Target, a ComF family protein from Chloroflexota (possibly a single domain of it): MGAWLCDACQQRAARVAPPFCTRCGDAITTGELCPRCQVTPLRLDCVRSAFYFEGVVRDTIHEFKYNGVTVLAEPLSDLMARYWHDHPLPADVLVPVALHKARLRERGYNQAELLARALGRRIGLPVNTATLVRQRATAPQVELDMQERKRNVEGAFEVHGQELTGRKVLLLDDVCTTAATLDACAAALRDGGVESVAALTLARAR

Starting binder, a 68-residue minibinder: MDEEKLKKFKYYRILLFLMPSMEDEEEAIEFIKKIIEKIGKELGFSEEEIKEIQKIVIKAGKKARKER

Structure prediction before any mutation:
Amino acid sequence: MGAWLCDACQQRAARVAPPFCTRCGDAITTGELCPRCQVTPLRLDCVRSAFYFEGVVRDTIHEFKYNGVTVLAEPLSDLMARYWHDHPLPADVLVPVALHKARLRERGYNQAELLARALGRRIGLPVNTATLVRQRATAPQVELDMQERKRNVEGAFEVHGQELTGRKVLLLDDVCTTAATLDACAAALRDGGVESVAALTLARAR
Amino acid sequence: MDEEKLKKFKYYRILLFLMPSMEDEEEAIEFIKKIIEKIGKELGFSEEEIKEIQKIVIKAGKKARKER
């Protein structure tokens, strides 16, 4: 019993730490930008993630995302707030990555919105959920390779109205894999006249 | 407690990961108790087993909070 429980405690979350790409947040060995960002920079100003999407972090996000354990938004946002205080990003409004209406009806909630609202209470920033909208239902990103993920989300988002014009936007999502979804959001936000777009996710692909 | 049954309670690792992130220890303990009760009933644990899991996780979680 005790030895087995000690093994569980040793399965600690893997934190993302420098050196990483100053734009996309991927791990690097030298320089400031990963090879991809050197060639084709994101429309995001930067992406940061607190943990790698593996082990207990992956299991936690899975329960939050697919098994309706929405109360997890509170402790998960505590983790995100702690990261944000240690690594602040320019922001005057939080914007969760939008979920298509059909997917929202199917799932019953947008996990990114739950995280954004819980985080906004903790760091004292307003949350905007109505201006960035997802027009096109897309295939689940987990099933696609990198090029397919990019094509899948390109053009899927729009900015409706002027509420984010001139704002420093912090996009929020639970997991960043290739940044394709976040970058598609950033493209739409820039077309909508925002001042800057950064992103914070709980986890990222290693 | 049967070690095989406790291993099937997948949420113990998740709760040990999350409990140190919560600022108020009393709120963390109450959160942990509620989650274990809900999931334990869904997984078919008895009330006595649920209370034992709660005790184990809370004790380990308090230790993890002191070490953060």

The site was largely helical. Helix 2 of the binder placed Phe17 among target Ala13, Phe51, Val56, Val57 and Leu79, and Ile14 against target Asp59 and Thr60. Helix 3 covered target Val71 and Pro75, while helix 1 lay against the target's N-terminus. All structures and binding effects described here, however plausible, were computed and not measured.

## Variant 1: Leu18 to Val

Swapping Leu18 to Val was predicted to be harmless. Leucine had reached target Thr60 and Pro75, whereas the shorter valine touched only Pro75, suggesting that the Thr60 contact was dispensable. The starting design remained the incumbent, the best design so far.

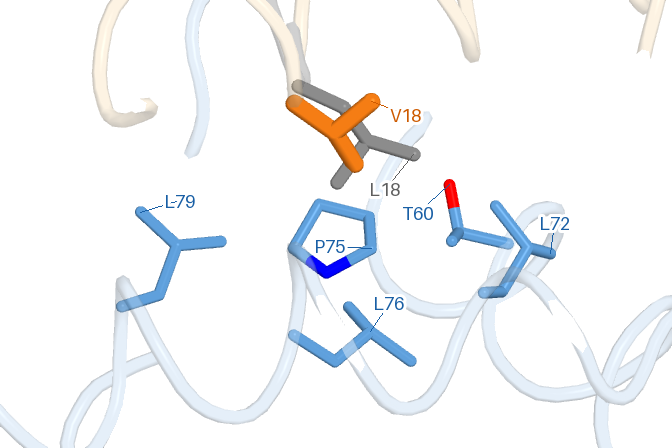
Leu18 to Val near target Thr60 and Pro75, with the old side chain gray, the new one orange and target residues blue. Here and below, any dashes link polar atoms that lie close in one sampled model; the text goes by what most predictions agree on, which may be fewer bonds.

## Variant 2: Ile35 to Arg

With Ile35 changed to Arg, the design ranked lower and was dropped. Isoleucine had rested on target Val71, but the variant could not be placed reliably on the target. A long, charged side chain probably suited this nonpolar spot poorly.

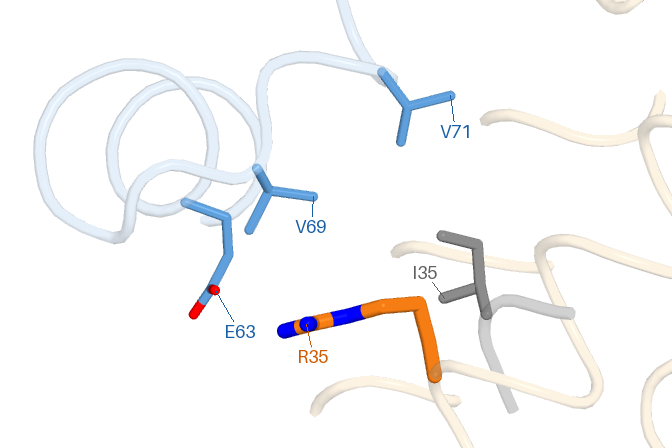
Ile35 to Arg, with target Glu63, Val69 and Val71.

## Variant 3: Tyr11 to Ile

Tyr11 to Ile left the ranking about level and was not adopted. Tyrosine had lain against target Glu63 and hydrogen-bonded to it; isoleucine, lacking a hydroxyl, found no lasting partner. The binder shifted, losing some contacts with target Trp4 and Leu5 while making new ones with Trp4, Ala8 and Val56, which may have compensated.

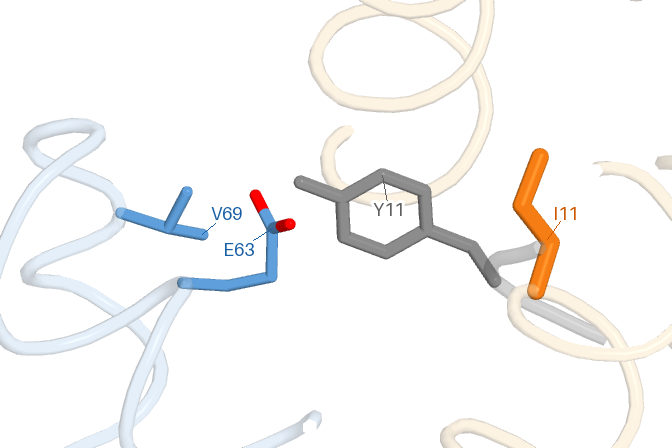
Tyr11 to Ile, with target Glu63 and Val69.

## Variant 4: Ala64 to Leu

Ala64 to Leu was predicted to be helpful and gave a new incumbent. Alanine, on helix 4, had made no consistent contact, but leucine reached target Cys9. The added nonpolar packing apparently outweighed the loss of a salt bridge between binder Lys10 and target Glu63.

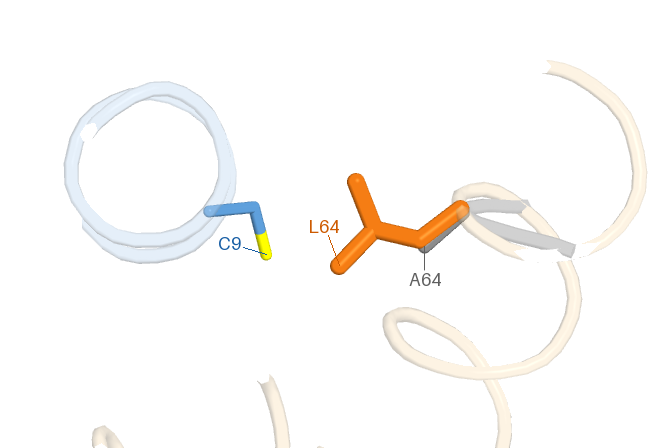
Ala64 to Leu beside target Cys9.

## Variant 5: Pro20 to Tyr

Replacing Pro20 with Tyr ranked far higher, and the swap was carried forward. Proline had only grazed target Arg82. In a shifted pose, tyrosine lay against target Gln11 and hydrogen-bonded to Arg12. Binder Lys10 regained its salt bridge and Met22 reached target Asp78, although some contacts with target Trp4, Ala8 and Cys9 disappeared. The gain may have come from the ring's larger surface, from removing a proline within helix 2, or both.

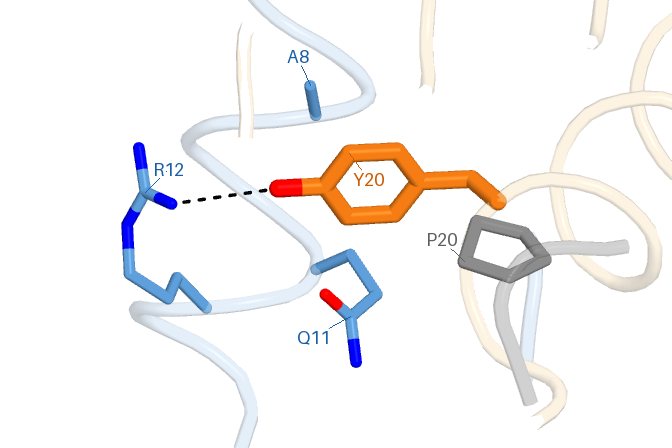
Pro20 to Tyr, with target Ala8, Gln11 and Arg12.

## Variant 6: Phe31 to Val

The swap of Phe31 to Val was predicted to be harmless, and the incumbent stood. The ring had covered target Glu74 and Pro75, while valine retained only Pro75. Binder Ile35 now also reached Pro75, perhaps making up for the smaller side chain.

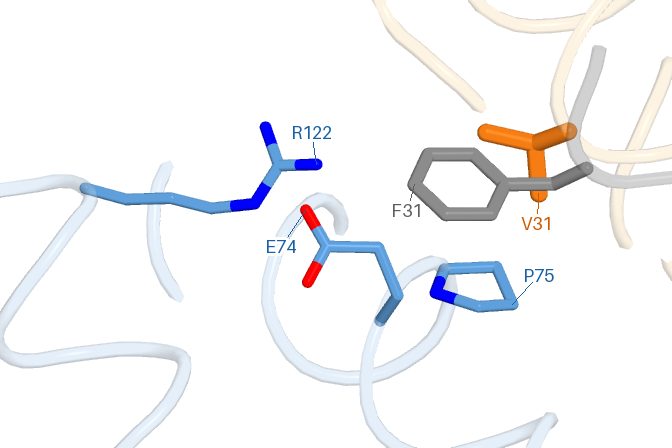
Phe31 to Val, with target Glu74, Pro75 and Arg122.

## Variant 7: Leu16 to Ser

Leu16 to Ser was predicted to be very harmful and was discarded. Leucine had no stable target contact in the incumbent, and serine actually gained one with target Gln11, so the contacts did not explain the result. Leucine may have supported the binder's own fold, since it is more hydrophobic than serine and favors helices more strongly.

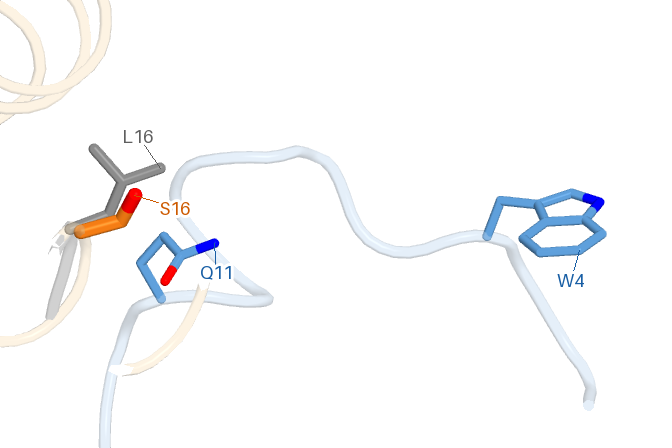
Leu16 to Ser, with target Trp4 and Gln11.

## Variant 8: Arg13 to Pro

Changing Arg13 to Pro raised the ranking, and this variant became the incumbent. Arginine had touched target Trp4 and Val56 and formed a salt bridge with Asp59; proline instead met target Gln10. Binder Tyr12 and Leu16 gained packing against target Asp7, with Tyr12 also hydrogen-bonding to it, while Tyr20 lost its bond to target Arg12. Proline is often tolerated in a helix's first turn, and here it may have let helix 2 settle against the target's N-terminal helix.

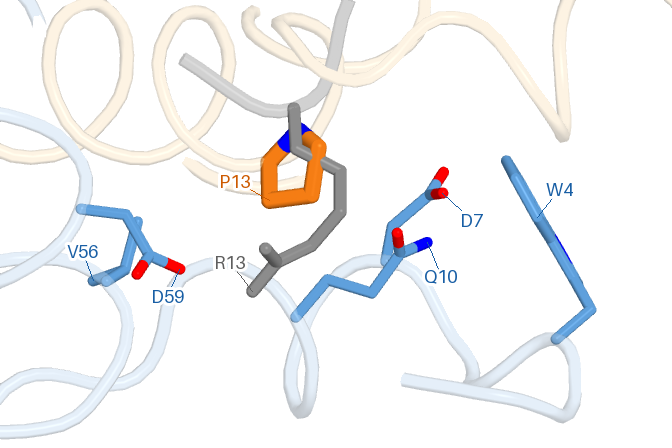
Arg13 to Pro, with target Trp4, Asp7, Gln10, Val56 and Asp59.

## Variant 9: Leu64 to Met

Leu64 to Met ranked lower, so leucine was retained. By this stage leucine sat against target Asp7 and Ala8, whereas methionine held no consistent contact. Binder Tyr12 and Pro13 also lost touch with target Asp7 and Gln10, respectively. The branched, less flexible leucine seemed to fit this surface better.

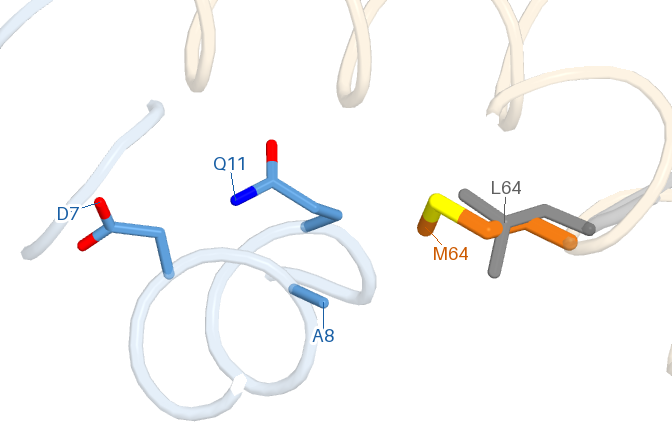
Leu64 to Met, with target Asp7, Ala8 and Gln11.

## Variant 10: Ile14 to Asn

A large fall in rank followed the swap of Ile14 to Asn, which was rejected. Isoleucine had packed against target Asp59 and Thr60, and with asparagine the binding pose became uncertain. Although both target residues are polar, their carbon atoms probably offered a surface better matched by a nonpolar side chain than by an amide.

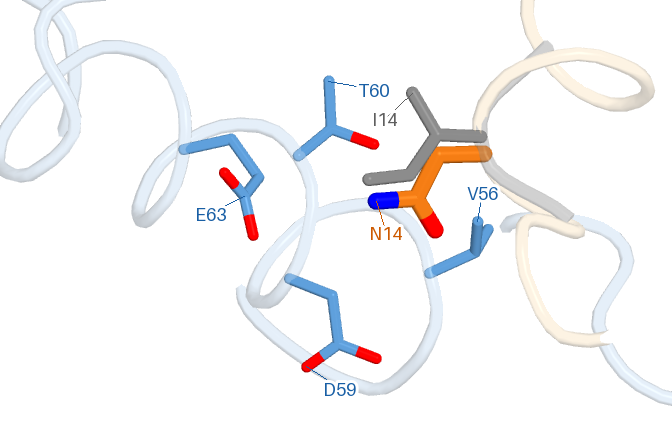
Ile14 to Asn, with target Val56, Asp59, Thr60 and Glu63.

## Variant 11: Ile14 to Arg, Phe17 to Tyr and Ile35 to Glu

Together, Ile14 to Arg, Phe17 to Tyr and Ile35 to Glu were predicted to be very harmful, and none was kept. No dependable pose emerged. In the incumbent, Ile14 had contacted target Asp59 and Thr60, Phe17 had occupied its largely hydrophobic pocket, and Ile35 had covered target Val71. Each swap put a charge or a hydroxyl where a nonpolar group had packed, but their separate effects could not be resolved.

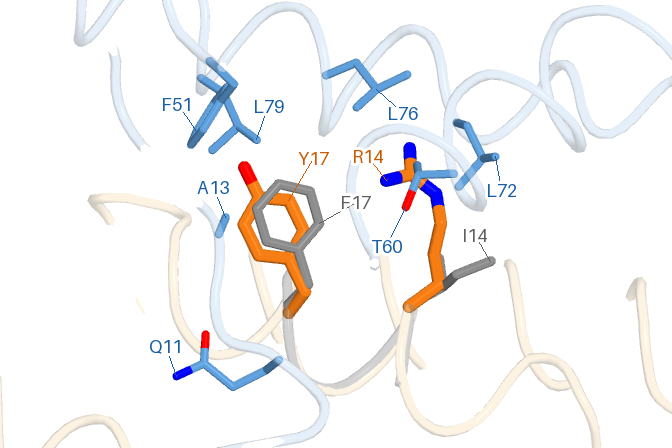
Phe17 to Tyr and Ile14 to Arg, laid onto the earlier design's pose, with target residues including Phe51, Thr60 and Leu79.

## Variant 12: Glu27 to Leu

Glu27 to Leu made little difference to the ranking, leaving the incumbent in place. Glutamate had formed a salt bridge with target Arg122 but also lay near the negatively charged target Asp78. Leucine only brushed Asp78, so removing an attraction and a repulsion together may have balanced out. The Tyr12 and Pro13 contacts lost in variant 9 vanished here too, while binder Ser21 and Met22 gained contacts with target Arg15 and Leu79, respectively.

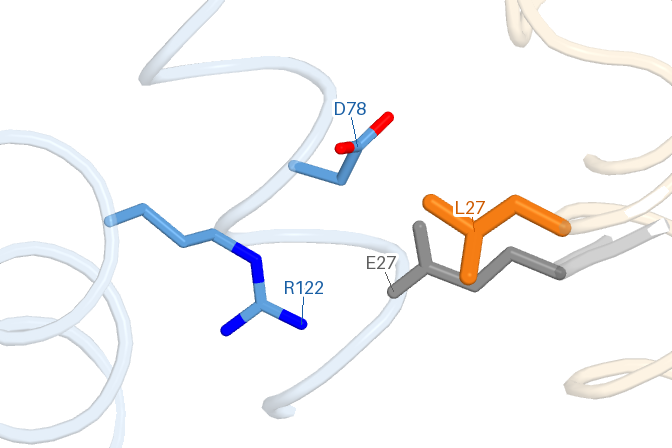
Glu27 to Leu, with target Asp78 and Arg122.

## Variant 13: Asp2 to Ser, Leu6 to Val and Ile39 to Val

The combination of Asp2 to Ser, Leu6 to Val and Ile39 to Val ranked higher, and all three swaps entered the incumbent. Binder positions 2 and 6 had no persistent target contact before or after. Val39 packed against target Val69, which isoleucine had scarcely reached. A better nonpolar fit there was plausible, but no swap was tested alone.

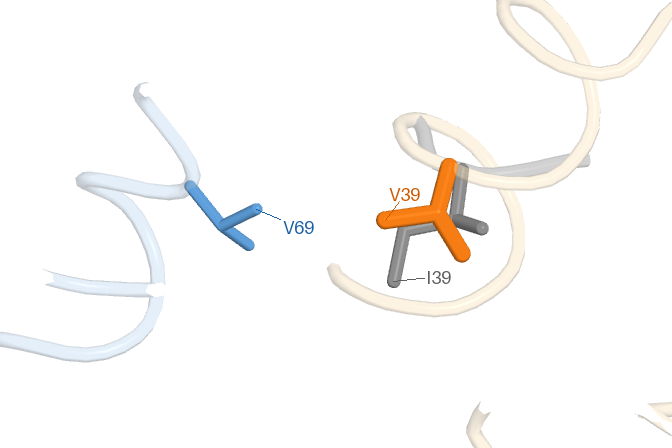
Ile39 to Val beside target Val69.

## Variant 14: Leu16 to Thr

Leu16 to Thr was predicted to be harmful and was set aside. Leucine now packed against target Asp7 and Gln11. Threonine traded that packing for a hydrogen bond to Gln11, and binder Tyr12 and Pro13 again lost their contacts with target Asp7 and Gln10. As with serine, a small polar residue appeared to be a poor substitute, perhaps for the helix as well as the interface.

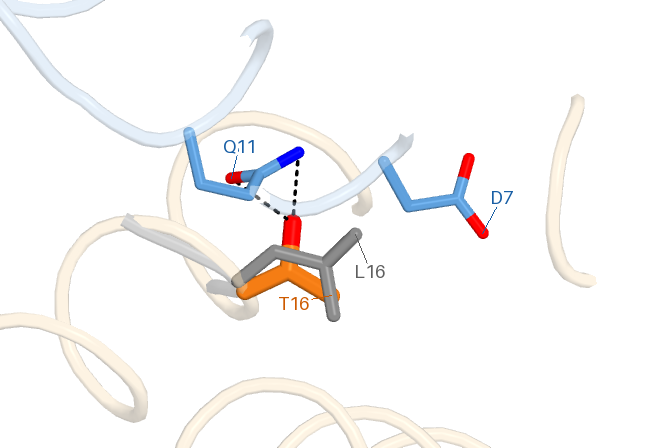
Leu16 to Thr, with target Asp7 and Gln11.

## Variant 15: Ile14 to Tyr

With Ile14 swapped to Tyr, the design ranked far lower and the incumbent was unchanged. In place of isoleucine's packing on target Asp59 and Thr60, there was no trustworthy pose to inspect. Taken with the asparagine result, this suggested a need for a compact aliphatic side chain, with neither a small amide nor a bulky phenol fitting.

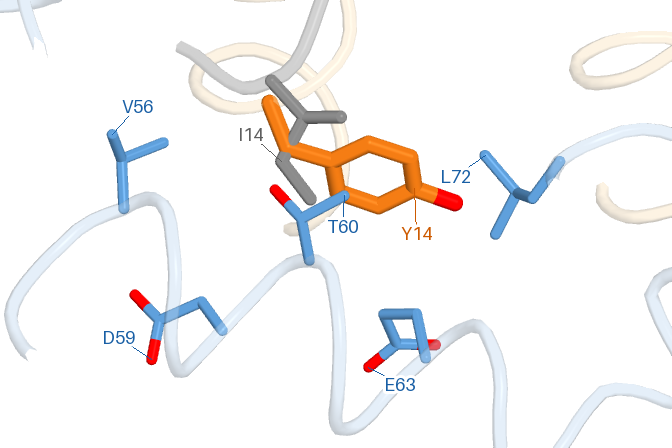
Ile14 to Tyr, with target Val56, Asp59, Thr60, Glu63 and Leu72.

## Best design and the target's preferences

Variant 13 was the best overall, ranking far higher than the start, with a confidently predicted interface. It carried Asp2 to Ser, Leu6 to Val, Arg13 to Pro, Pro20 to Tyr, Ile39 to Val and Ala64 to Leu.

Final binder: MSEEKVKKFKYYPILLFLMYSMEDEEEAIEFIKKIIEKVGKELGFSEEEIKEIQKIVIKAGKKLRKER

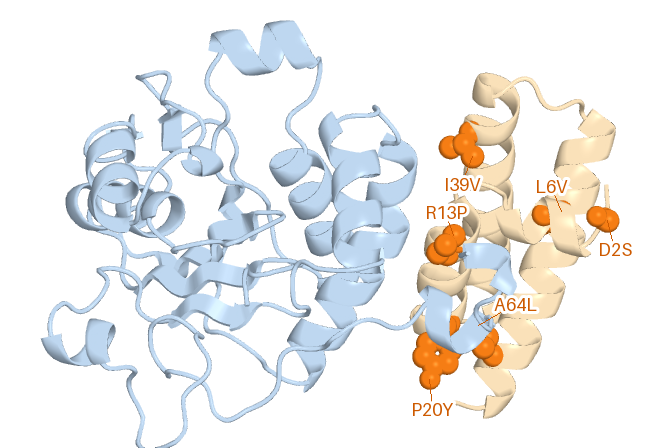
The final complex, with the target pale blue, the binder pale orange and side chains that differ from the start as orange spheres.

The predictions favored an interface built on binder helix 2, with the aliphatic Ile14 against target Asp59 and Thr60 and the aromatic Phe17 in the pocket around target Phe51, although Phe17 was never varied alone. Along the target's N-terminal helix, they favored a binder with Pro13, the hydrophobic Leu16 and Leu64, and the aromatic Tyr20. On helix 3, nonpolar Ile35 suited target Val71, and Val39 met target Val69. Binder positions 11, 18, 27 and 31 each tolerated the one aliphatic replacement tried.

The predictions argued against polar or bulky residues at binder position 14, small polar ones at 16, charge at 35 and methionine at 64. Overall, they favored well-fitted packing, even where it cost a salt bridge.